# Fitting a nanobody around a tryptophan

A lone tryptophan sits on a helix of our target, an archaeal ArnR1-like winged helix-turn-helix domain-containing protein, and a nanobody is modelled against it. Every structure here is computed rather than measured, as is each verdict on whether a mutation strengthens, weakens or preserves binding.

Target: MNNRRTQYEIYWEILTYCNTPRSITQIIQRCNLNSKIGQEHVDFLVLKGYLEKTLEKERFLFTTTSAAKGYVEIFMKLYLELFQNSPEFKL

Starting nanobody: QLQLVESGGGLVQAGGSLRLSCTASGSTNIMGWFRQGPGKEREFVASILISLEITYYVDSVKGRFTISRDNAKNTLYLQMNSLKSEDTAVYYCAASRRGLGFIFPHWGKGTRVTVSS

The predicted pose of the binder on its target:
């Protein structure tokens, strides 16, 4: 099986990228996602309340909410705890 | 090809202060400081997630060290106050351009900090 990020790493990347409003196309390109998988992840994060979906000039933009900052911080702390002695380690 | 260049290390008396700098040659999303003391493994000190401005510190430096960044200069700082002999180490700047899959794939050569008692 090809190595790929876990879905939780993908969520982290999306949430850190959407610190300013981003379109689905920008998210897919920035995070190297298949458009179907990218839409599914974005839809889940909106449902979870971690992304806010807004309509601007007839396109949807997505922005990370304050509720997501807890997830981002906890996940980063977990990674640092696991890998602080081997920071170059890849999953 | 991201390059990280540290500076600001030196000899300082216990209780004193130093500020370390690390200049990056390109954009980064996560930057951090690690250190390696004599006879010890490299250990995490502090990090900053630039896009959301989230900082994290190892417990032994909380309240004494402050990580910060000047985005215009692509420069990371570590302000070290109330220094102790156990803070003696080579301090390394580390960075990631984008994500967590390679938390810190890019490393500087380090700057030496010696805290004398």
């Amino acid at each position: 099986m090809n190595n790929r990020r876990t879905q939780y790493e993908i969520y982290w990347e999306i949430l850190t990228y959407c610190n300013t409003p981003r379109s689905i196309t920008q998210i897919i390109q920035r995070c190297n996602l298949n458009s179907k998988i990218g839409q599914e992840h974005v839809d889940f994060l909106v449902l979870k309340g971690y992304l806010e979906k807004t309509l601007e000039k007839e396109r949807f933009l997505f922005t990370t909410t304050s509720a997501a900052k807890g997830y981002v911080e906890i996940f980063m702390k977990l990674y640092l705890e696991l890998f602080q002695n081997s920071p170059e380690f890849k999953l | 090809q991201l390059q990280l260049v540290e500076s600001g290390g030196g000899l300082v008396q216990a209780g004193g202060s130093l500020r370390l700098s690390c200049t990056a040659s390109g954009s980064t999303n996560i930057m951090g400081w690690f250190r390696q003391g004599p006879g010890k493994e490299r250990e995490f000190v502090a990090s900053i997630l630039i896009s959301l401005e989230i900082t994290y510190y190892v417990d032994s430096v909380k309240g004494r060290f402050t990580i910060s960044r000047d985005n215009a200069k692509n420069t990371l700082y570590l302000q070290m106050n109330s220094l102790k002999s156990e803070d003696t180490a080579v301090y390394y700047c580390a960075a990631s351009r984008r994500g967590l899959g390679f938390i810190f794939p890019h490393w500087g050569k380090g700057t030496r900090v010696t805290v004398s008692s």

Numbering is sequential along each chain, with no antibody scheme. The tryptophan is target W12, initially met by binder I30, L49 and L100. A neighbouring target helix offers nonpolar V72, F75, M76 and L80, then leads into a tail ending at L91. Each candidate mutates the running best binder, and only improvements carry forward.

## The helical face and its charged rim

Binder R98 forms a salt bridge with target E13 and a hydrogen bond to the R30 backbone, despite nearby positive charges, while binder F104 touches target L80. What does R98F/F104L do? It ranks worse, and no reliable pose emerges. Phenylalanine may suit this charged rim poorly, but F104L could also be responsible.

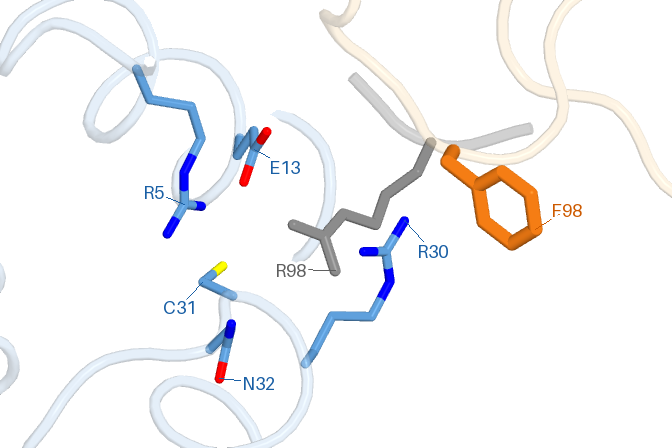
R98F beside target R5, E13 and R30, with the old side chain gray, the new one orange and target residues blue. Dashes in these pictures mark polar contacts in a single prediction; the text goes by what most predictions agree on, which may be fewer bonds.

What about I54V/Y56T, given that binder I54 touches target V72 and E73, and binder Y56 lies against target K77 and L80 while hydrogen bonding to E81? It ranks about the same and is set aside. Valine adds target K69, while threonine keeps only K77. Binder R98 loses its salt bridge, but new backbone hydrogen bonds to target K69 and Q84 may compensate.

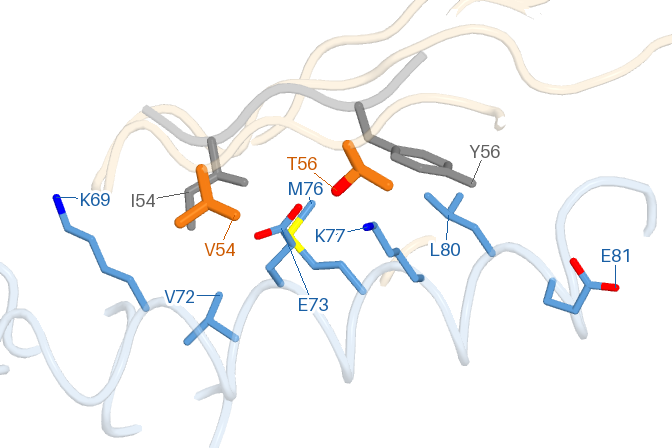
I54V/Y56T with target K69, V72, E73, K77, L80 and E81.

Binder L52 rests against target T16, N19 and V72. How does L52F fare? It is predicted to bind better and becomes the running best. The ring keeps target T16 and V72 and trades N19 for T64. A broader nonpolar surface probably covers this patch more fully.

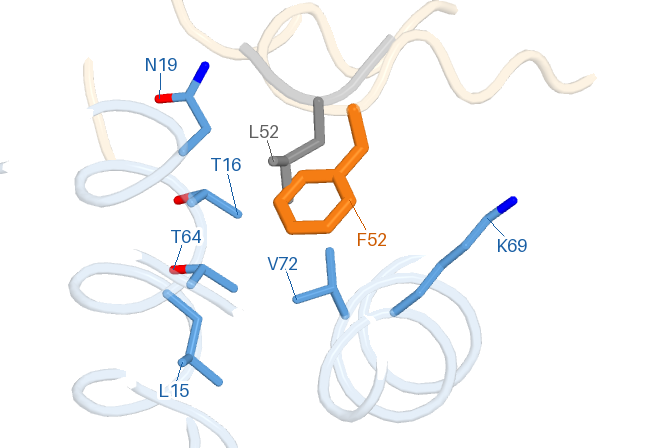
L52F among target T16, N19, T64 and V72.

Binder Y56 now meets target M76, K77, L80 and the E73 backbone, and binder L100 sits among target W12, F75, M76 and Y79. What follows from Y56H/L100E? The candidate ranks far worse and cannot be placed with confidence. Burying a carboxylate among aromatic rings is a likely cost, though histidine's share is unknown.

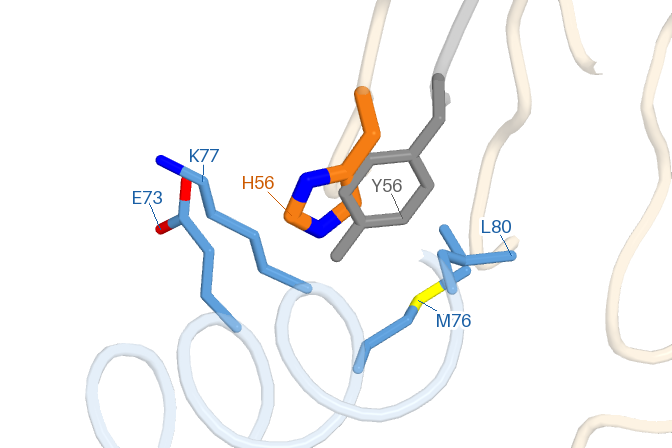
Y56H beside target E73, M76, K77 and L80.

And I30F/Y56L, which replaces that same tyrosine along with the isoleucine bridging target W12 and M76? It underperforms in silico. Binder F30 exchanges target W12 for L80, while binder L56 retains only target M76 and K77. Either the shifted packing or the tyrosine's lost hydrogen bond could explain it.

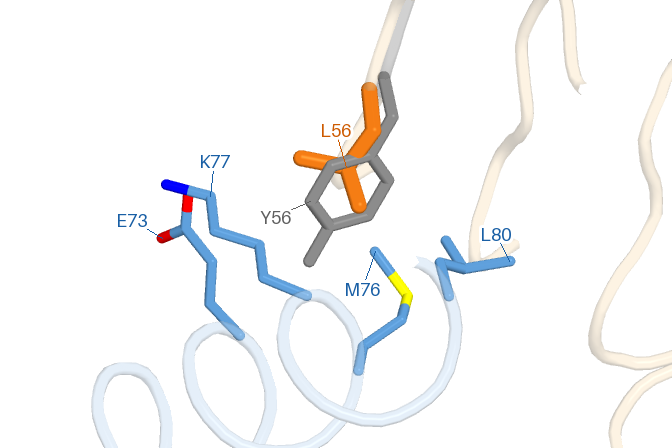
Y56L beside target E73, M76, K77 and L80.

## Around W12 and Y79

Binder L49 touches target W12, T16 and M76, and binder I103 touches target Y79 and L80. Where does L49Q/I103L land? It outperforms the running best in silico, and both mutations stay. Q49 keeps the same partners, L103 lets go of target Y79, and binder N29 gains target W12. These contacts neither clearly explain the gain nor single out one mutation.

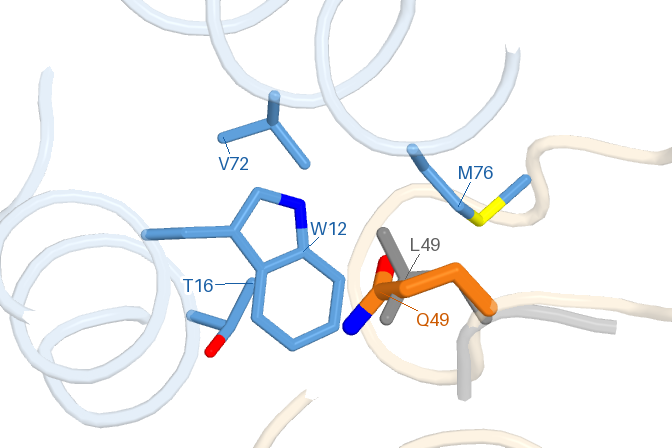
L49Q with target W12, T16, V72 and M76.

With binder Q49 against target W12, T16 and M76, and binder S51 beside target N19, what does Q49F/S51H bring? It is predicted to bind far worse, with no dependable pose. Both side chains grow, so crowding is a plausible cause.

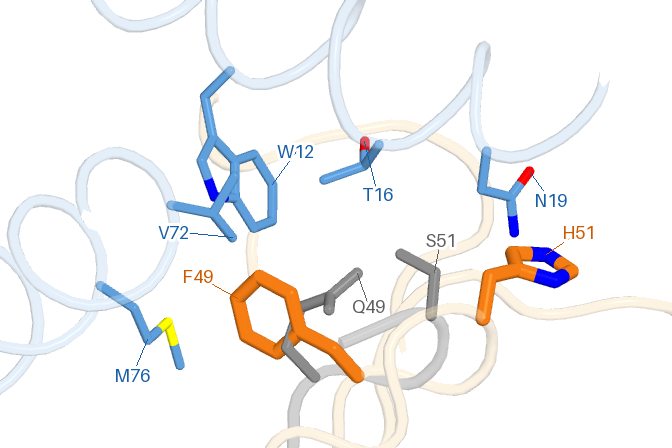
Q49F/S51H near target W12, T16, N19 and M76.

Binder G101 only grazes target Y79 and F89. What happens when G101I gives it a side chain? Predicted binding is essentially unchanged, so glycine stays. Isoleucine reaches target R5, E9 and L91, but this largely polar edge may offer little reward for added contact.

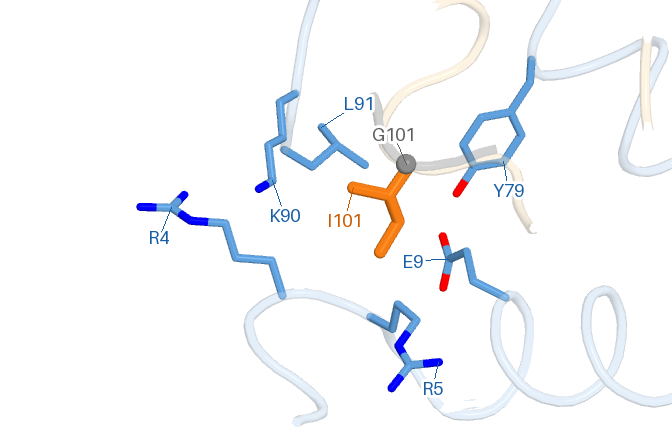
G101I near target R5, E9, Y79 and L91.

Binder Y56 again meets target K77, L80 and E81, and binder L100 still meets target W12, F75, M76 and Y79. How does Y56S/L100F compare? It is expected to hurt. Serine scarcely reaches target L80, and phenylalanine gains E9 but loses W12 and M76. Thinner coverage of the nonpolar core, at either position, may be why.

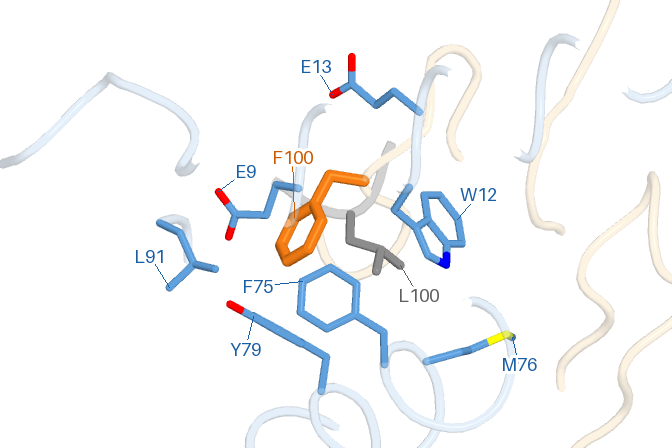
L100F among target E9, W12, F75, M76 and Y79.

What if Y56W/L103W puts tryptophan in place of that tyrosine and of the leucine touching target L80? The pair ranks worse. Binder W103 spreads over target Y79, L80, F83 and P87, while binder W56 keeps target K77 and L80 without bonding to E81. That bond was lost harmlessly in I54V/Y56T, so awkward bulk may matter more.

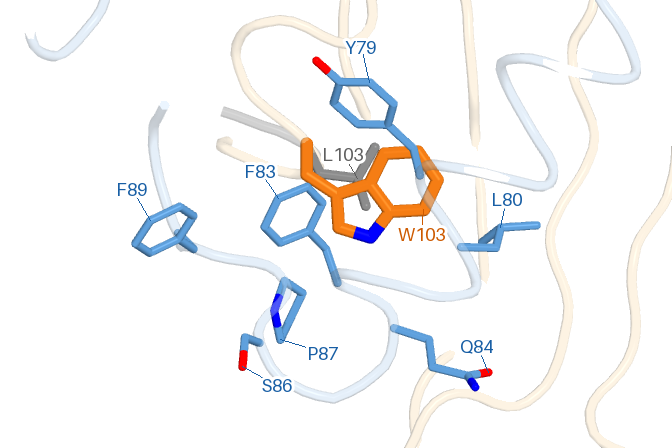
L103W with target Y79, L80, F83 and P87.

## The flanks at T16 and V72

Binder N29 leans on target W12 and hydrogen bonds to T16, while binder I54 covers target V72, E73 and M76. What should we expect of N29I/I54Y? It underperforms badly in silico, leaving the pose uncertain. Isoleucine's side chain cannot make that hydrogen bond, and tyrosine may crowd the helix; either could be the cause.

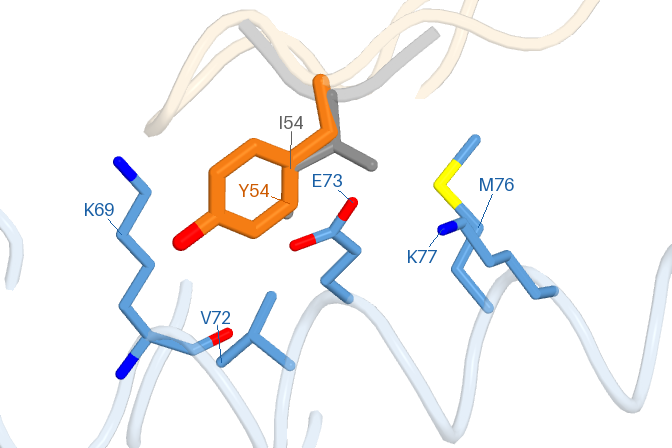
I54Y beside target V72, E73 and M76.

How about I54Q/L100V, changing that isoleucine together with the leucine beside target W12, F75, M76 and Y79? It ranks far worse and yields no trustworthy pose. One side chain turns polar and the other shortens, possibly loosening both nonpolar contacts.

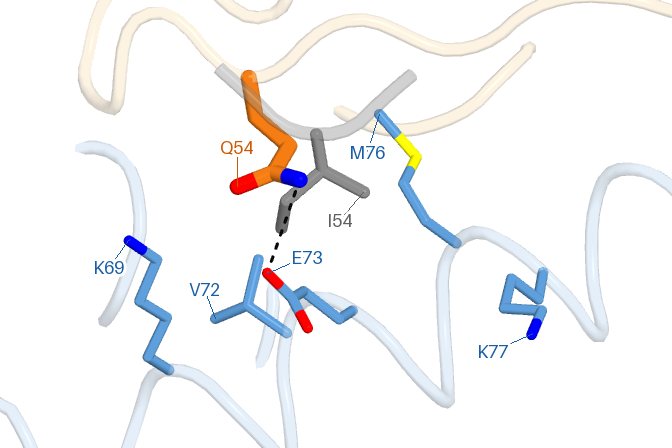
I54Q beside target V72, E73 and M76.

## From the target's tail to the central patch

Binder F102 lightly brushes target E88 and F89. What does F102Q change? It is expected to help and joins the running best. Glutamine finds no lasting partner in this model, although binder F52 gains target A68 and binder I30 regains target W12. A polar residue may simply suit an exposed position better than an underused ring.

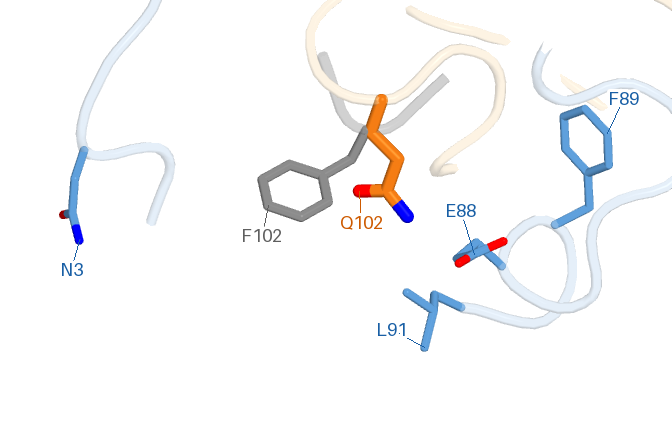
F102Q near target E88, F89 and L91.

Binder Q49 now touches target W12 and V72, and binder G99 skims target W12 and E13. What comes of Q49I/G99R? Predicted binding is far worse, and no pose is convincing. There may be no room for a branched residue at 49 or for arginine in place of glycine.

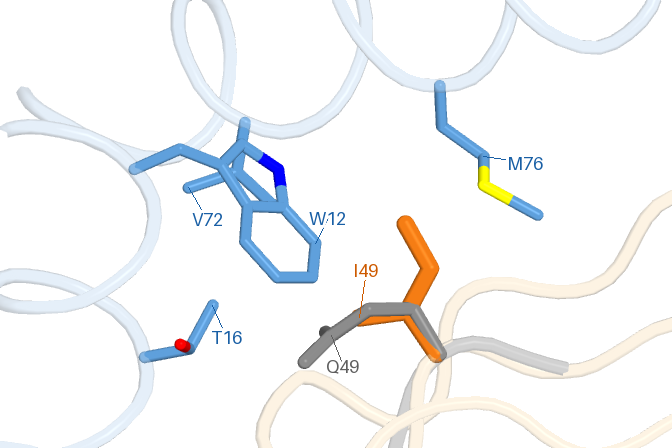
Q49I with target W12, T16, V72 and M76.

Binder I30 spans target W12 and M76, whereas binder E53 has no regular partner. How does I30M/E53G do? It ranks better, and both mutations carry forward. Methionine touches only target M76, glycine has no steady contact, and binder L103 gains a backbone hydrogen bond with target P87. Added flexibility from either mutation may let the binder settle against the tail.

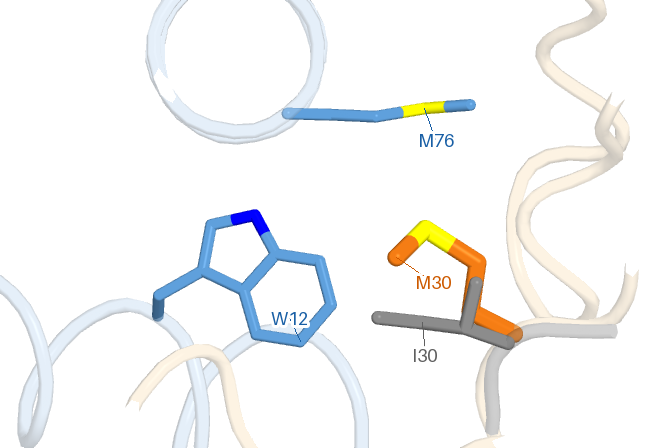
I30M beside target W12 and M76.

Binder Q102 has now come to touch target E88 and K90, hydrogen bonding to the E88 backbone. What does the reversal Q102F do here? It is predicted to bind worse. The ring makes only glancing contact with target E88 and F89, and binder G101 loses its backbone bond to target L91. Both directions of this swap suggest that glutamine suits the charged tail better.

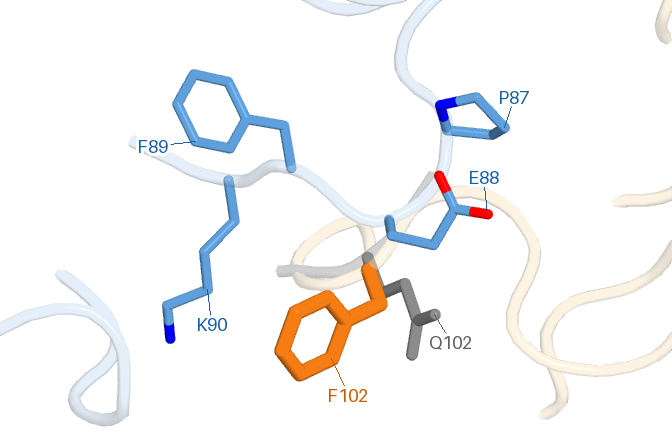
Q102F with target P87, E88, F89 and K90.

Binder N29 still touches target W12 and hydrogen bonds to T16. What about N29W alone? It ranks far worse. Tryptophan keeps both interactions, but binder Q49 loses target W12 and V72, and binder F52 loses target A68. The large ring seems to hold its place at its neighbours' expense.

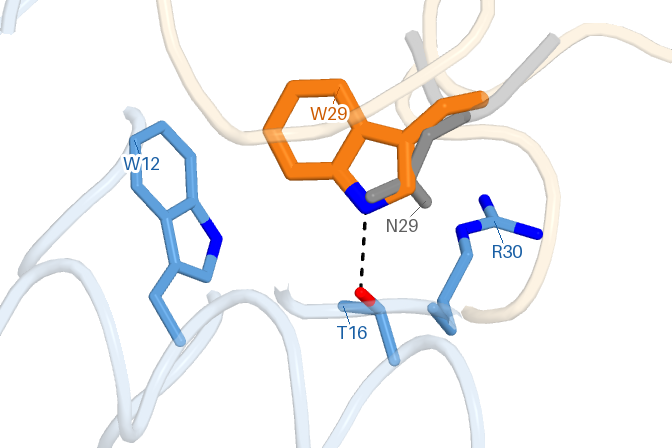
N29W near target W12, T16 and R30.

With binder G101 bonded backbone to backbone with target L91, what does G101R offer? It ranks about level and is not kept. Arginine preserves that bond, forms a salt bridge with target E9, and hydrogen bonds to the backbones of target N3, R4 and L91. The cost of dehydrating and ordering an exposed arginine may cancel these gains.

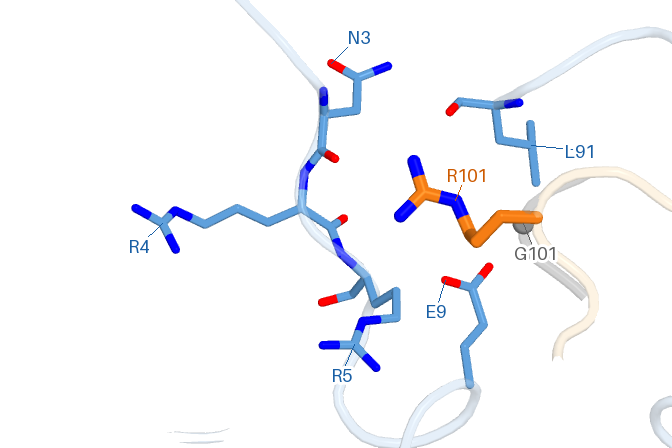
G101R among target N3, R4, R5, E9 and L91.

Binder S51 bonds to the target's T16 backbone and touches N19, while binder L103 lies against target Y79, L80, F83 and P87. Where does S51G/L103K leave us? It underperforms in silico. Glycine loses the hydrogen bond, and lysine touches only target E88, giving up the backbone bond to P87. A charge probably fits that nonpolar patch poorly, though either mutation may contribute.

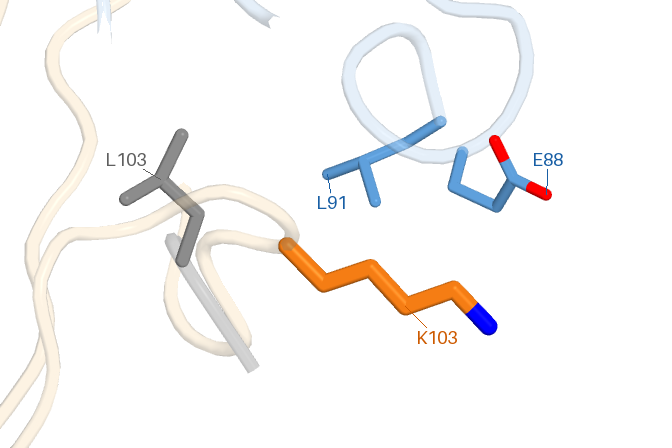
L103K near target E88 and L91, with the old binder laid onto the new pose.

## The whole interface

The overall best design carries I30M/L49Q/L52F/E53G/F102Q/I103L. It is predicted to bind far better than the start, with a confidently modelled interface.

Final nanobody: QLQLVESGGGLVQAGGSLRLSCTASGSTNMMGWFRQGPGKEREFVASIQISFGITYYVDSVKGRFTISRDNAKNTLYLQMNSLKSEDTAVYYCAASRRGLGQLFPHWGKGTRVTVSS

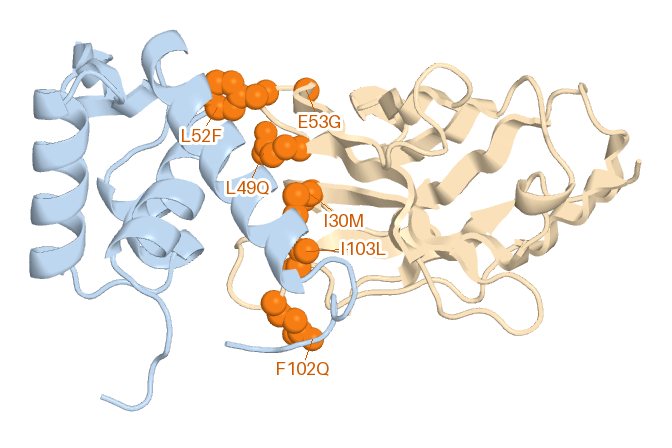
The final complex, with the target pale blue, the binder pale orange and side chains that differ from the start as orange spheres.

So what does this target want? The predictions favor medium-sized nonpolar side chains across its helical face: binder L100 against target W12, F75 and Y79, binder M30 and I54 around target M76, and binder L103 between target L80 and P87. They favor a ring at binder 52, beside target V72. Binder Y56 and R98 cover the charged rims, although one candidate lost their polar bonds without penalty.

Near target W12, T16 and N19, the favored binder residues are modest and polar: N29, Q49 and S51. Along the tail, the predictions favor backbone hydrogen bonds and glutamine over phenylalanine at binder 102, while extra contacts from 101 earn nothing evident.

They argue against tryptophan at binder 29. Less certainly, because those mutations came in pairs, they also discourage added bulk at 49, 51, 54 and 99, a resized side chain at 100, and charge at 100 or 103.